Side-chain replacements in a nanobody against a Chitinophaga DUF7674 protein

The starting design is a nanobody (VHH) that sits against helices and loops of its target, a DUF7674 domain-containing protein from Chitinophaga.

Target: MINQYEVPALIEDTVPVLRKALHQFPAVFHIYETVTCLSNYTLQQLRERHYSRAMPCLQLAGRLYERGNAVVKSAIEAHFLPALSAIPVADAVNRIKLYSLIPASLYNQFIQQQLSGHTQINPQ

Starting design: QLQLVESGGGLVQAGGSLRLSCTASGSIYTAGWFRQGPGKEREFVAVIEWAGGTTYYVDSVKGRFTISRDNAKNTLYLQMNSLKSEDTAVYYCAAQAAPNSYTAYWGKGTRVTVSS

Folding the sequences together gives this model.
């Protein structure tokens, strides 16, 4: 299993442009902020329709979700997948392309988040 | 503030062993070893979660390095066996004193040189 202390290096290897951002804080001790760096970059590439840059990020998130421990899986669910919902519904071409790029390991969880979008998770 | 003092670095032949120590001045929640080789970025080596004793390692050191702790001495150890030239680095002790703290405490580092 992939543990949370390996994640910053995996992101830097896949997305070298994020190396500086991850060195601005103690990323190895802050899994949620580390995953947020990946999700923000991924969303920006999708908004600009840079699918060749977004695809490695989505594949990495898919591997982290599939092979990660409970802490890593929770970070993907809480901080990566919600960012993908920011792509406007009205931008149908971009959303169809996104659905074609989402790794199989993430697809069911992504769809579940879309279906529950009008209901707060853990409303208490 | 939490102070961390490393010791045990030195020059060692490839295939040899060293034991690093890190003594902490206060409470630890999670602590570990990180290293920075010449011209390289700092990398995770090993971490121990203090309450449960759960350990984590980077793949390149699994089976060769062992992280441990001595609660009575408030000391973190890294036993390094079967050392390779690529293990040459400055080794840093790092710790969090509390969960979800944005403050990480770092030692000044101890140099390990592995000669071939």
């Amino acid at each position: 299993m992939i543990n949370q202390y390996e994640v910053p290096a995996l992101i830097e290897d896949t997305v070298p442009v994020l190396r500086k951002a991850l060195h601005q804080f103690p990323a190895v001790f802050h899994i949620y902020e580390t995953v947020t760096c990946l999700s923000n970059y991924t969303l920006q590439q999708l908004r600009e329709r840079h699918y060749s840059r977004a695809m490695p990020c989505l594949q990495l998130a898919g591997r982290l979700y599939e092979r990660g421990n409970a802490v890593v899986k929770s970070a993907i669910e809480a901080h990566f997948l919600p960012a993908l919902s920011a792509i406007p519904v009205a931008d149908a071409v971009n959303r169809i392309k996104l659905y074609s790029l989402i790794p199989a390991s993430l697809y069911n969880q992504f769809i579940q988040q879309q279906l529950s979008g009008h209901t707060q998770i853990n409303p208490q | 503030q939490l102070q961390l003092v490393e010791s045990g670095g030195g020059l060692v032949q490839a295939g040899g062993s060293l034991r690093l120590s890190c003594t902490a001045s206060g409470s630890i929640y999670t602590a570990g070893w990180f290293r920075q080789g010449p011209g390289k970025e700092r990398e995770f080596v090993a971490v121990i979660e203090w309450a449960g004793g759960t350990t984590y390692y980077v793949d390149s050191v699994k089976g060769r390095f062992t992280i441990s702790r001595d609660n009575a001495k408030n000391t973190l150890y890294l036993q390094m066996n079967s050392l390779k030239s690529e293990d040459t680095a400055v080794y840093y002790c790092a710790a969090q004193a509390a969960p979800n703290s944005y403050t990480a405490y770092w030692g000044k580092g101890t140099r390990v040189t592995v000669s071939s």

All structures here are computed, and every verdict on binding comes from a prediction, not a measurement. Numbering is sequential along each chain, without an antibody scheme, and residues belong to the binder unless marked as the target's.

Thr30, Phe34, Ala94, Gln96 and Ala104 gather around target Phe29. Thr30, Phe44, Val47 and Tyr56 lie against target Tyr5, to which Glu49 hydrogen-bonds. Ser101 and Tyr102 meet target His30. Each round is compared with the reference, the best design so far, beginning with this one.

1. Asn100 has no steady target contact, while Tyr102 rests on target His30 and Glu33 and hydrogen-bonds to the latter. What follows from changing asparagine 100 to histidine and tyrosine 102 to arginine? Result: The modelled interaction gets stronger, and both replacements enter the reference. His100 finds no steady partner and Arg102 only grazes target His30, but the pose shifts, bringing Phe34 onto target Pro26 and moving Phe44 from target Tyr5 to Val28. The gain may come from this reseating.

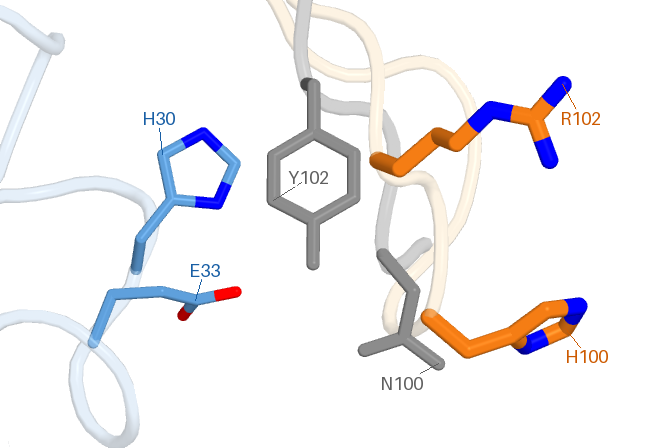
Asparagine 100 to histidine and tyrosine 102 to arginine, with old side chains gray, new ones orange, and target His30 and Glu33 blue. Dashes in these pictures mark polar contacts in a single prediction; some don't hold up in repeat predictions, and the text doesn't count them.

2. Thr30 touches target Tyr5 and Phe29, and Gln96 lies against that Phe29 and hydrogen-bonds to its backbone. How do threonine 30 to phenylalanine and glutamine 96 to isoleucine fare? Result: The modelled interaction gets far weaker, with no reliable pose. Either replacement could crowd target Phe29.

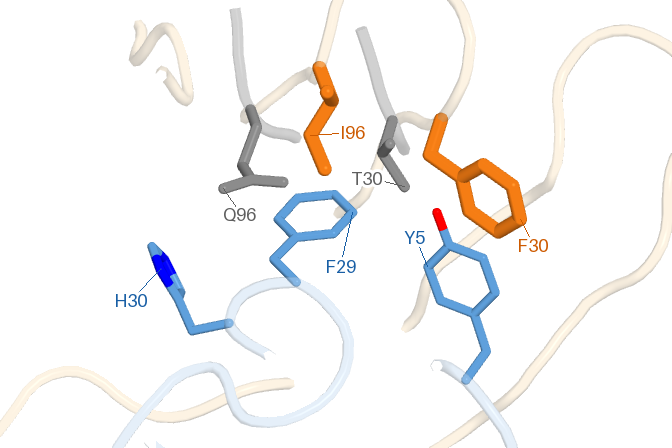
Threonine 30 to phenylalanine and glutamine 96 to isoleucine, with target Tyr5, Phe29 and His30.

3. Ser101 now only brushes target His30. What does serine 101 to glycine do? Result: The modelled interaction weakens. Glycine brushes the same residue, so contacts do not explain the loss; extra loop flexibility might.

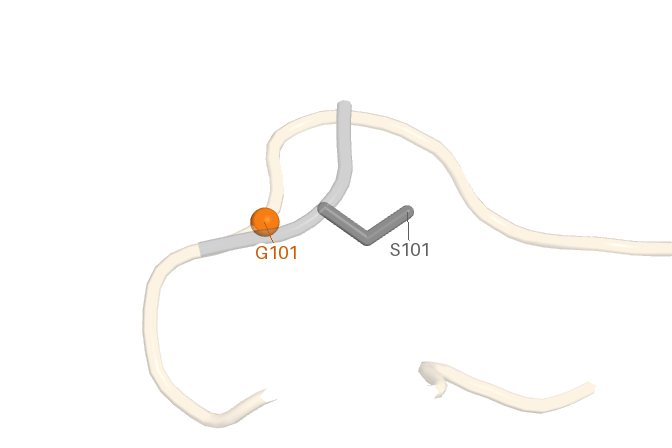
Serine 101 to glycine, with no target residue close enough to draw.

4. Thr30 lies against target Tyr5 and Phe29, and Arg102 grazes target His30. What about threonine 30 to tyrosine with arginine 102 to tyrosine? Result: A far weaker modelled interaction follows, and the pose is uncertain. The starting design accommodates Tyr102, so suspicion falls on the large ring at position 30.

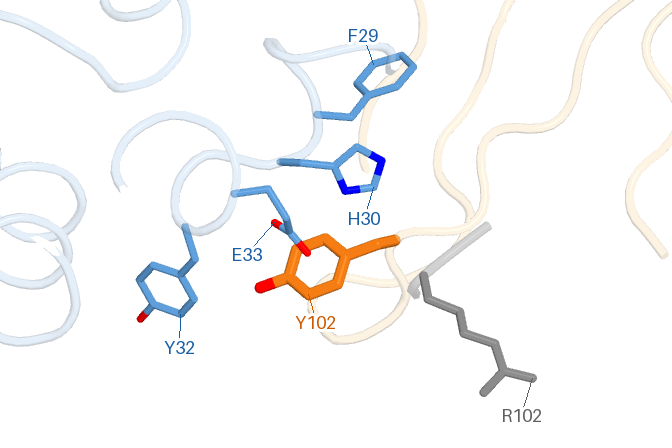
Arginine 102 to tyrosine on the reference pose, with target Phe29, His30, Tyr32 and Glu33.

5. Gln96 both touches target Phe29 and hydrogen-bonds to its backbone. What comes of glutamine 96 to leucine? Result: The modelled interaction strengthens, and Leu96 joins the reference. Leucine gives up the hydrogen bond but stays against target Phe29, whose ring probably prefers a nonpolar neighbour. The pose also shifts: Phe34 returns to target Val28, Phe44 meets target Tyr5 and Glu6, and Glu41 loses its hydrogen bond to target His23.

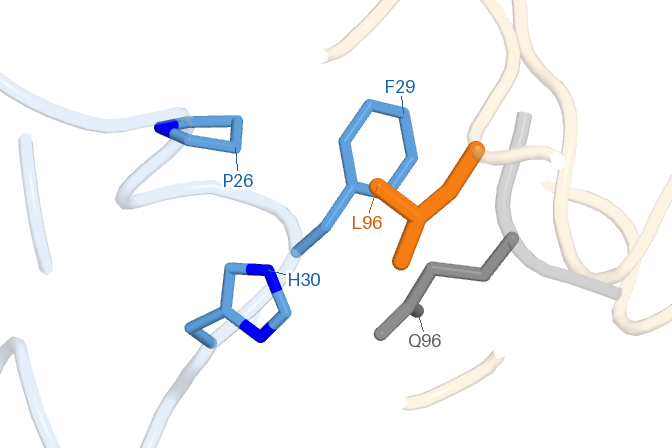
Glutamine 96 to leucine, with target Pro26, Phe29 and His30.

6. In this reference, Val47 touches target Tyr5 and Arg102 forms a salt bridge with target Glu33. How do valine 47 to isoleucine and arginine 102 to tryptophan compare? Result: The modelled interaction is much weaker, without a dependable pose. Tryptophan cannot form the salt bridge, and isoleucine may crowd target Tyr5; this round cannot separate the two.

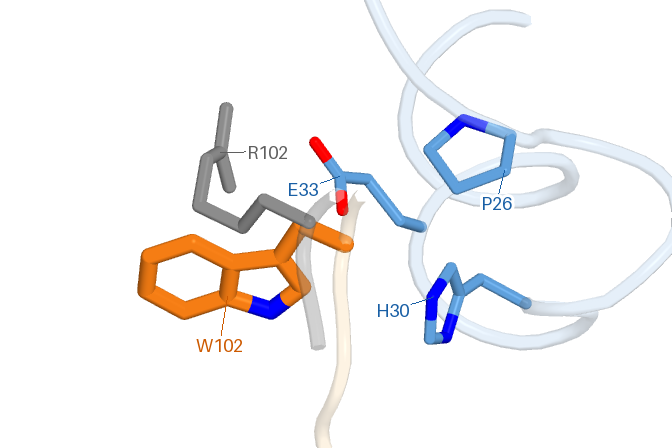
Arginine 102 to tryptophan on the reference pose, with target Pro26, His30 and Glu33.

7. Tyr56 spans target Asn3, Gln4 and Tyr5, while Ala95 scarcely reaches target Phe29. What happens with tyrosine 56 to aspartate and alanine 95 to aspartate? Result: The modelled interaction weakens sharply, and no trustworthy pose emerges. Losing a broad ring or placing a charge near the binder's core could each be responsible.

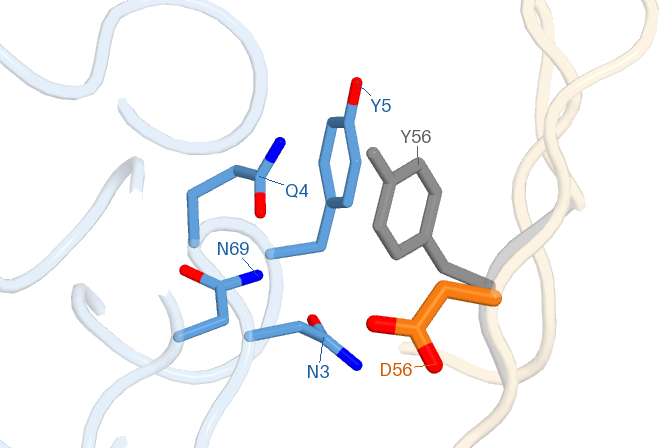
Tyrosine 56 to aspartate on the reference pose, with target Asn3, Gln4, Tyr5 and Asn69.

8. Val47 and Tyr56 both touch target Tyr5, and Tyr56 also covers target Asn3 and Gln4. What of valine 47 to leucine with tyrosine 56 to serine? Result: The modelled interaction gets far weaker. The binder adopts a different pose, with Leu47 against target Phe29 and His30 and Ser56 lacking a steady partner. The pair seems to dismantle the seat for target Tyr5.

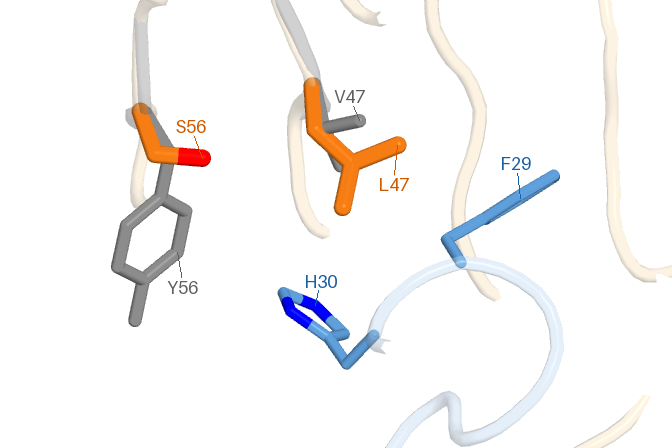
Valine 47 to leucine and tyrosine 56 to serine, with the old binder laid onto the new pose beside target Phe29 and His30.

9. Val47 rests on target Tyr5. What does valine 47 to isoleucine do alone? Result: The modelled interaction becomes much weaker, with no convincing pose. One added carbon suffices, suggesting a tight fit. Round 6 therefore says little about tryptophan at position 102.

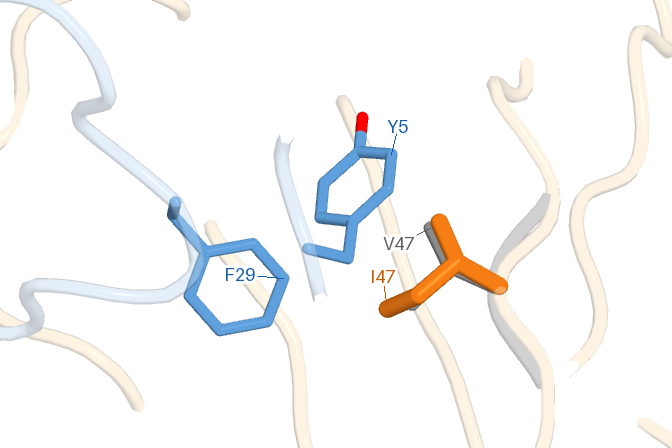
Valine 47 to isoleucine, with target Tyr5 and Phe29.

10. Tyr56 lies across target Asn3, Gln4 and Tyr5. How does tyrosine 56 to glutamine fare? Result: This single replacement leaves the modelled interaction far weaker and the pose unresolved. Glutamine can still hydrogen-bond, so the missing feature is probably the ring's flat surface.

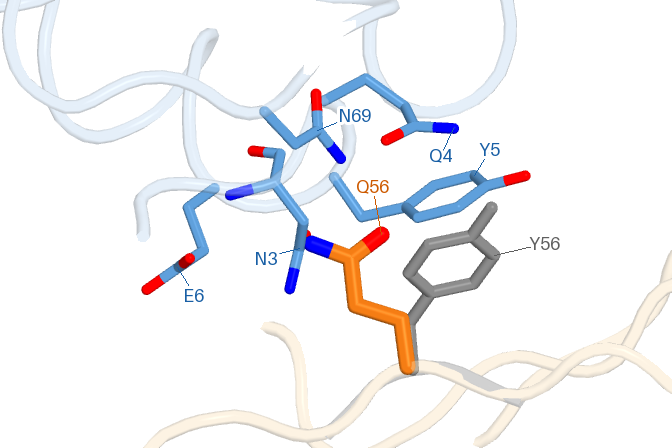
Tyrosine 56 to glutamine on the reference pose, with target Asn3, Gln4, Tyr5, Glu6 and Asn69.

11. Ser101 has a backbone hydrogen bond with target His30, and Thr103 skims target Pro26. What follows serine 101 to glutamine and threonine 103 to tryptophan? Result: The modelled interaction weakens greatly, and the binder cannot be placed with confidence. Both replacements add bulk to a loop that may lack room.

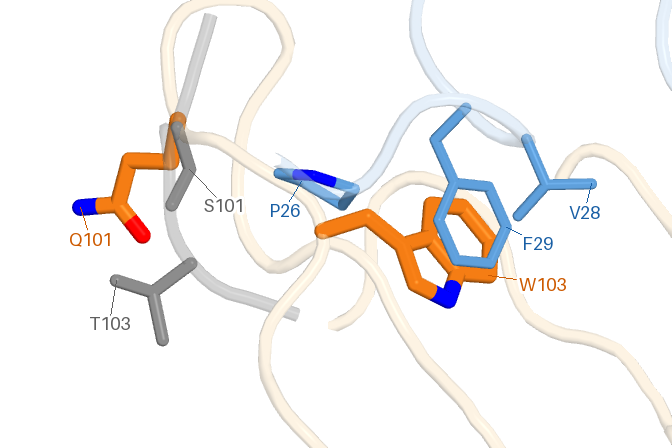
Serine 101 to glutamine and threonine 103 to tryptophan on the reference pose, with target Pro26, Val28 and Phe29.

12. Given the backbone hydrogen bond between Ser101 and target His30, what does serine 101 to threonine do? Result: The modelled interaction gets weaker. Thr101 merely brushes target His30, and Ala104 loses contact with target Phe29. The added methyl group may nudge the loop out of place.

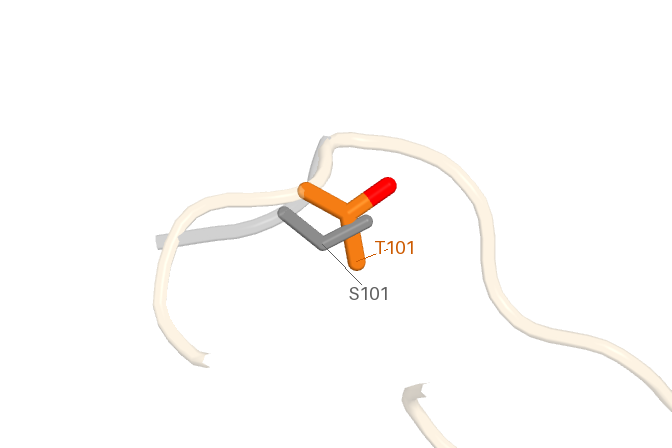
Serine 101 to threonine, with no target residue close enough to draw.

13. Ala51 has no steady target contact, and Ser101 has its backbone bond with target His30. What about alanine 51 to valine with serine 101 to glutamine? Result: The modelled interaction is far weaker. Val51 still has no steady partner and Gln101 keeps the bond, so the contacts leave this loss unexplained.

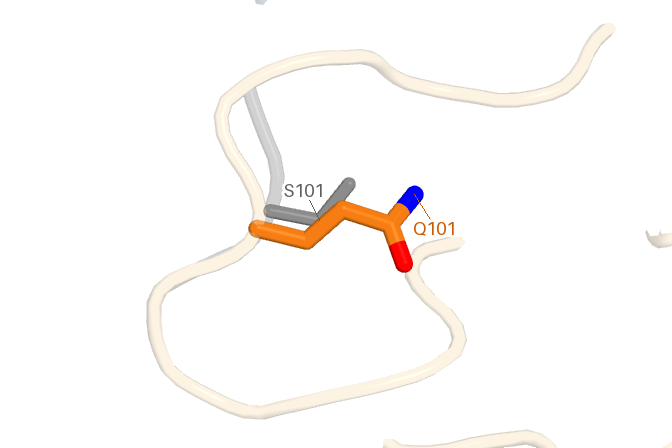
Serine 101 to glutamine, with no target residue close enough to draw.

14. Thr30 and Ala94 both touch target Phe29, and Thr30 also reaches target Tyr5. How do threonine 30 to valine and alanine 94 to valine compare? Result: A weaker modelled interaction follows. Both valines meet target Phe29, but Phe34 loses its contact with that ring and Val30 misses target Tyr5. Extra bulk at position 94 may displace the ring, though neither replacement is tested alone.

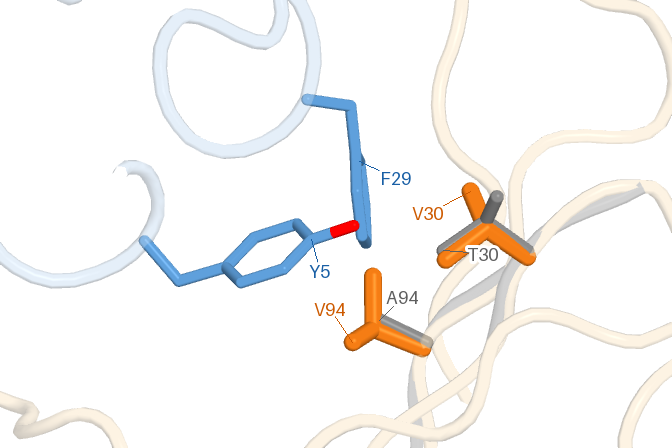
Threonine 30 to valine and alanine 94 to valine, with target Tyr5 and Phe29.

15. With Thr30 against target Tyr5 and Phe29, what comes of threonine 30 to methionine? Result: The modelled interaction gets much weaker, with no reliable pose. Together with rounds 2 and 4, this suggests that long or bulky side chains fit poorly here.

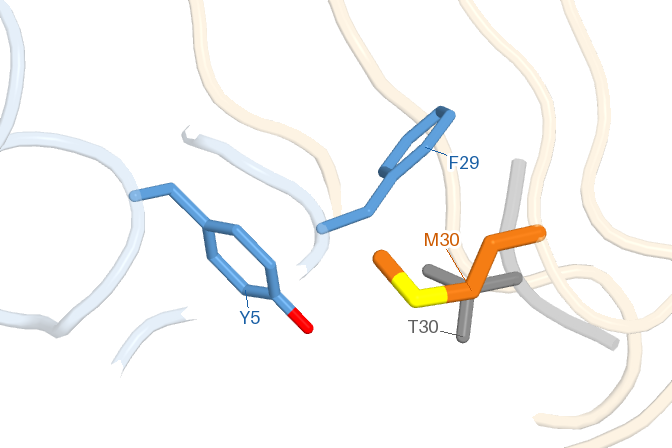
Threonine 30 to methionine, with target Tyr5 and Phe29.

16. Ala51 lacks a steady partner, while Leu96 rests on target Phe29. What happens with alanine 51 to isoleucine and leucine 96 to glutamine? Result: The modelled interaction weakens. Ile51 makes no steady contact. Gln96 still touches target Phe29, but Phe34 no longer does, and Glu41 approaches the like-charged target Asp13. Although Glu49 gains contacts with target Gln4 and Tyr5, the outcome fits the preference for leucine in round 5.

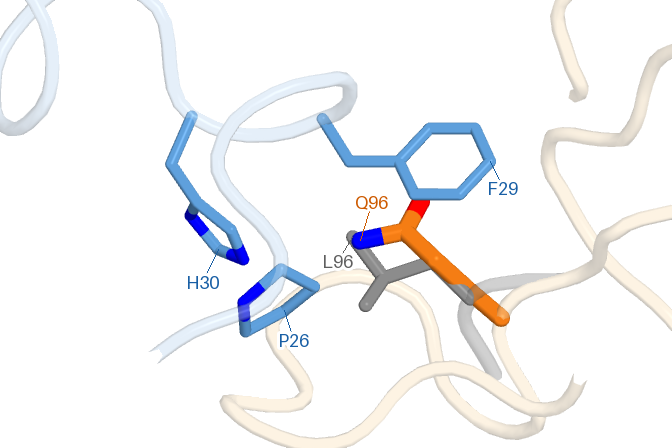
Leucine 96 to glutamine, with target Pro26, Phe29 and His30.

17. Val47 touches target Tyr5, and Ser101 has a backbone bond with target His30. What do valine 47 to tyrosine and serine 101 to tyrosine do? Result: The modelled interaction becomes far weaker, and the pose is uncertain. Both positions respond poorly to smaller additions, so crowding is plausible at either.

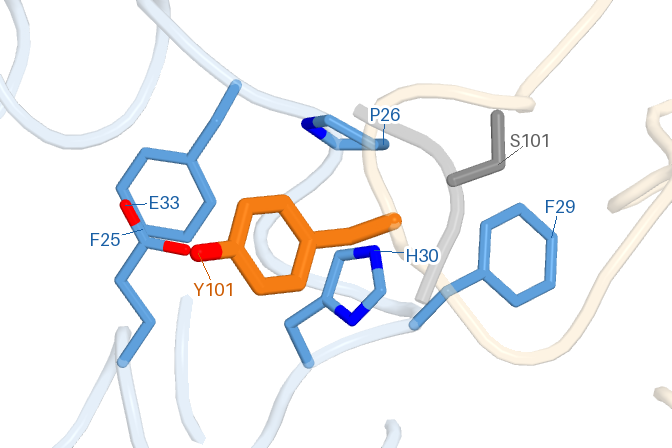
Serine 101 to tyrosine on the reference pose, with target Phe25, Pro26, Phe29, His30 and Glu33.

18. Thr30 meets target Tyr5 and Phe29, while Ala51 has no steady contact. How do threonine 30 to isoleucine and alanine 51 to isoleucine fare? Result: The modelled interaction gets stronger, and both replacements enter the reference. Ile30 lies against target Phe29 alone, and Ile51 has no steady partner. Isoleucine keeps threonine's branched shape and offers the ring more nonpolar surface than threonine or valine. That may explain the gain, but no variant isolates it.

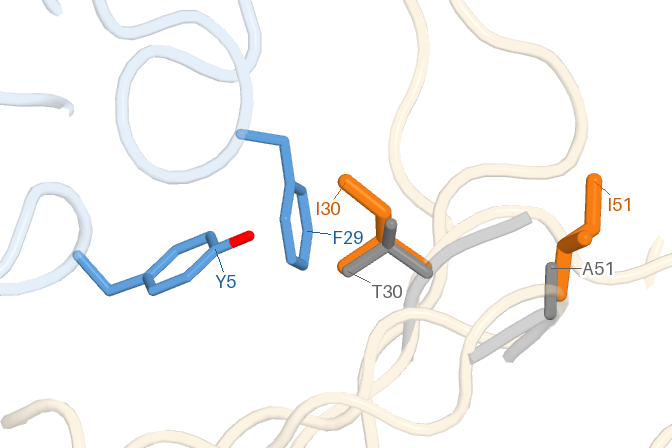
Threonine 30 to isoleucine and alanine 51 to isoleucine, with target Tyr5 and Phe29.

19. Glu49 hydrogen-bonds to target Tyr5. What follows from glutamate 49 to threonine? Result: The modelled interaction weakens sharply, leaving no dependable pose. Threonine is probably too short to make the same bond.

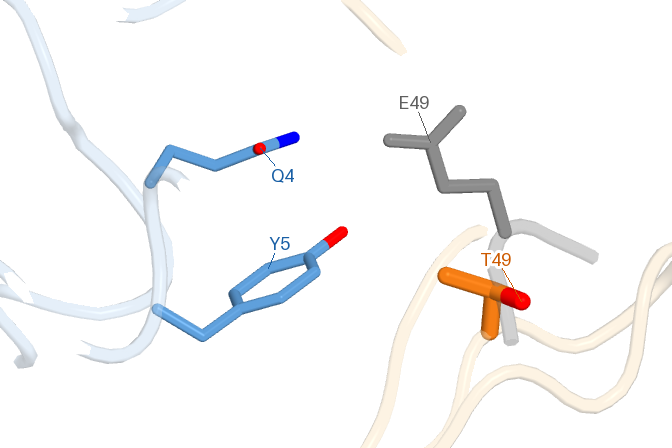
Glutamate 49 to threonine, with target Gln4 and Tyr5.

The best design overall is the reference from round 18: QLQLVESGGGLVQAGGSLRLSCTASGSIYIAGWFRQGPGKEREFVAVIEWIGGTTYYVDSVKGRFTISRDNAKNTLYLQMNSLKSEDTAVYYCAALAAPHSRTAYWGKGTRVTVSS

It carries Ile30, Ile51, Leu96, His100 and Arg102. Its modelled interaction is far stronger than the starting design's, though the interface is predicted with only moderate confidence.

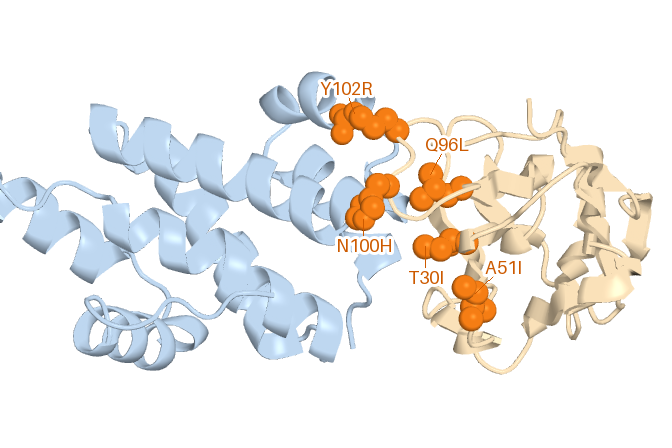
The final complex, with the target pale blue, the binder pale orange and side chains that differ from the start as orange spheres.

The predictions favor a binder that fits closely around two target rings. For target Phe29, they favor nonpolar neighbours: Ile30, Phe34, Leu96 and the small Ala94 and Ala104, with the clearest evidence for Leu96. For target Tyr5, where Phe44 also sits, they favor compact Val47, aromatic Tyr56 and the hydrogen-bonding reach of Glu49. Ser101, with its backbone bond to target His30, outperforms every alternative tried. Arg102 pairs with target Glu33, although its separate contribution is unknown, as are those of Ile51 and His100. The predictions disfavor long or aromatic side chains at position 30, added bulk at 47 or 101, glycine at 101, a shorter side chain at 49 and loss of the ring at 56.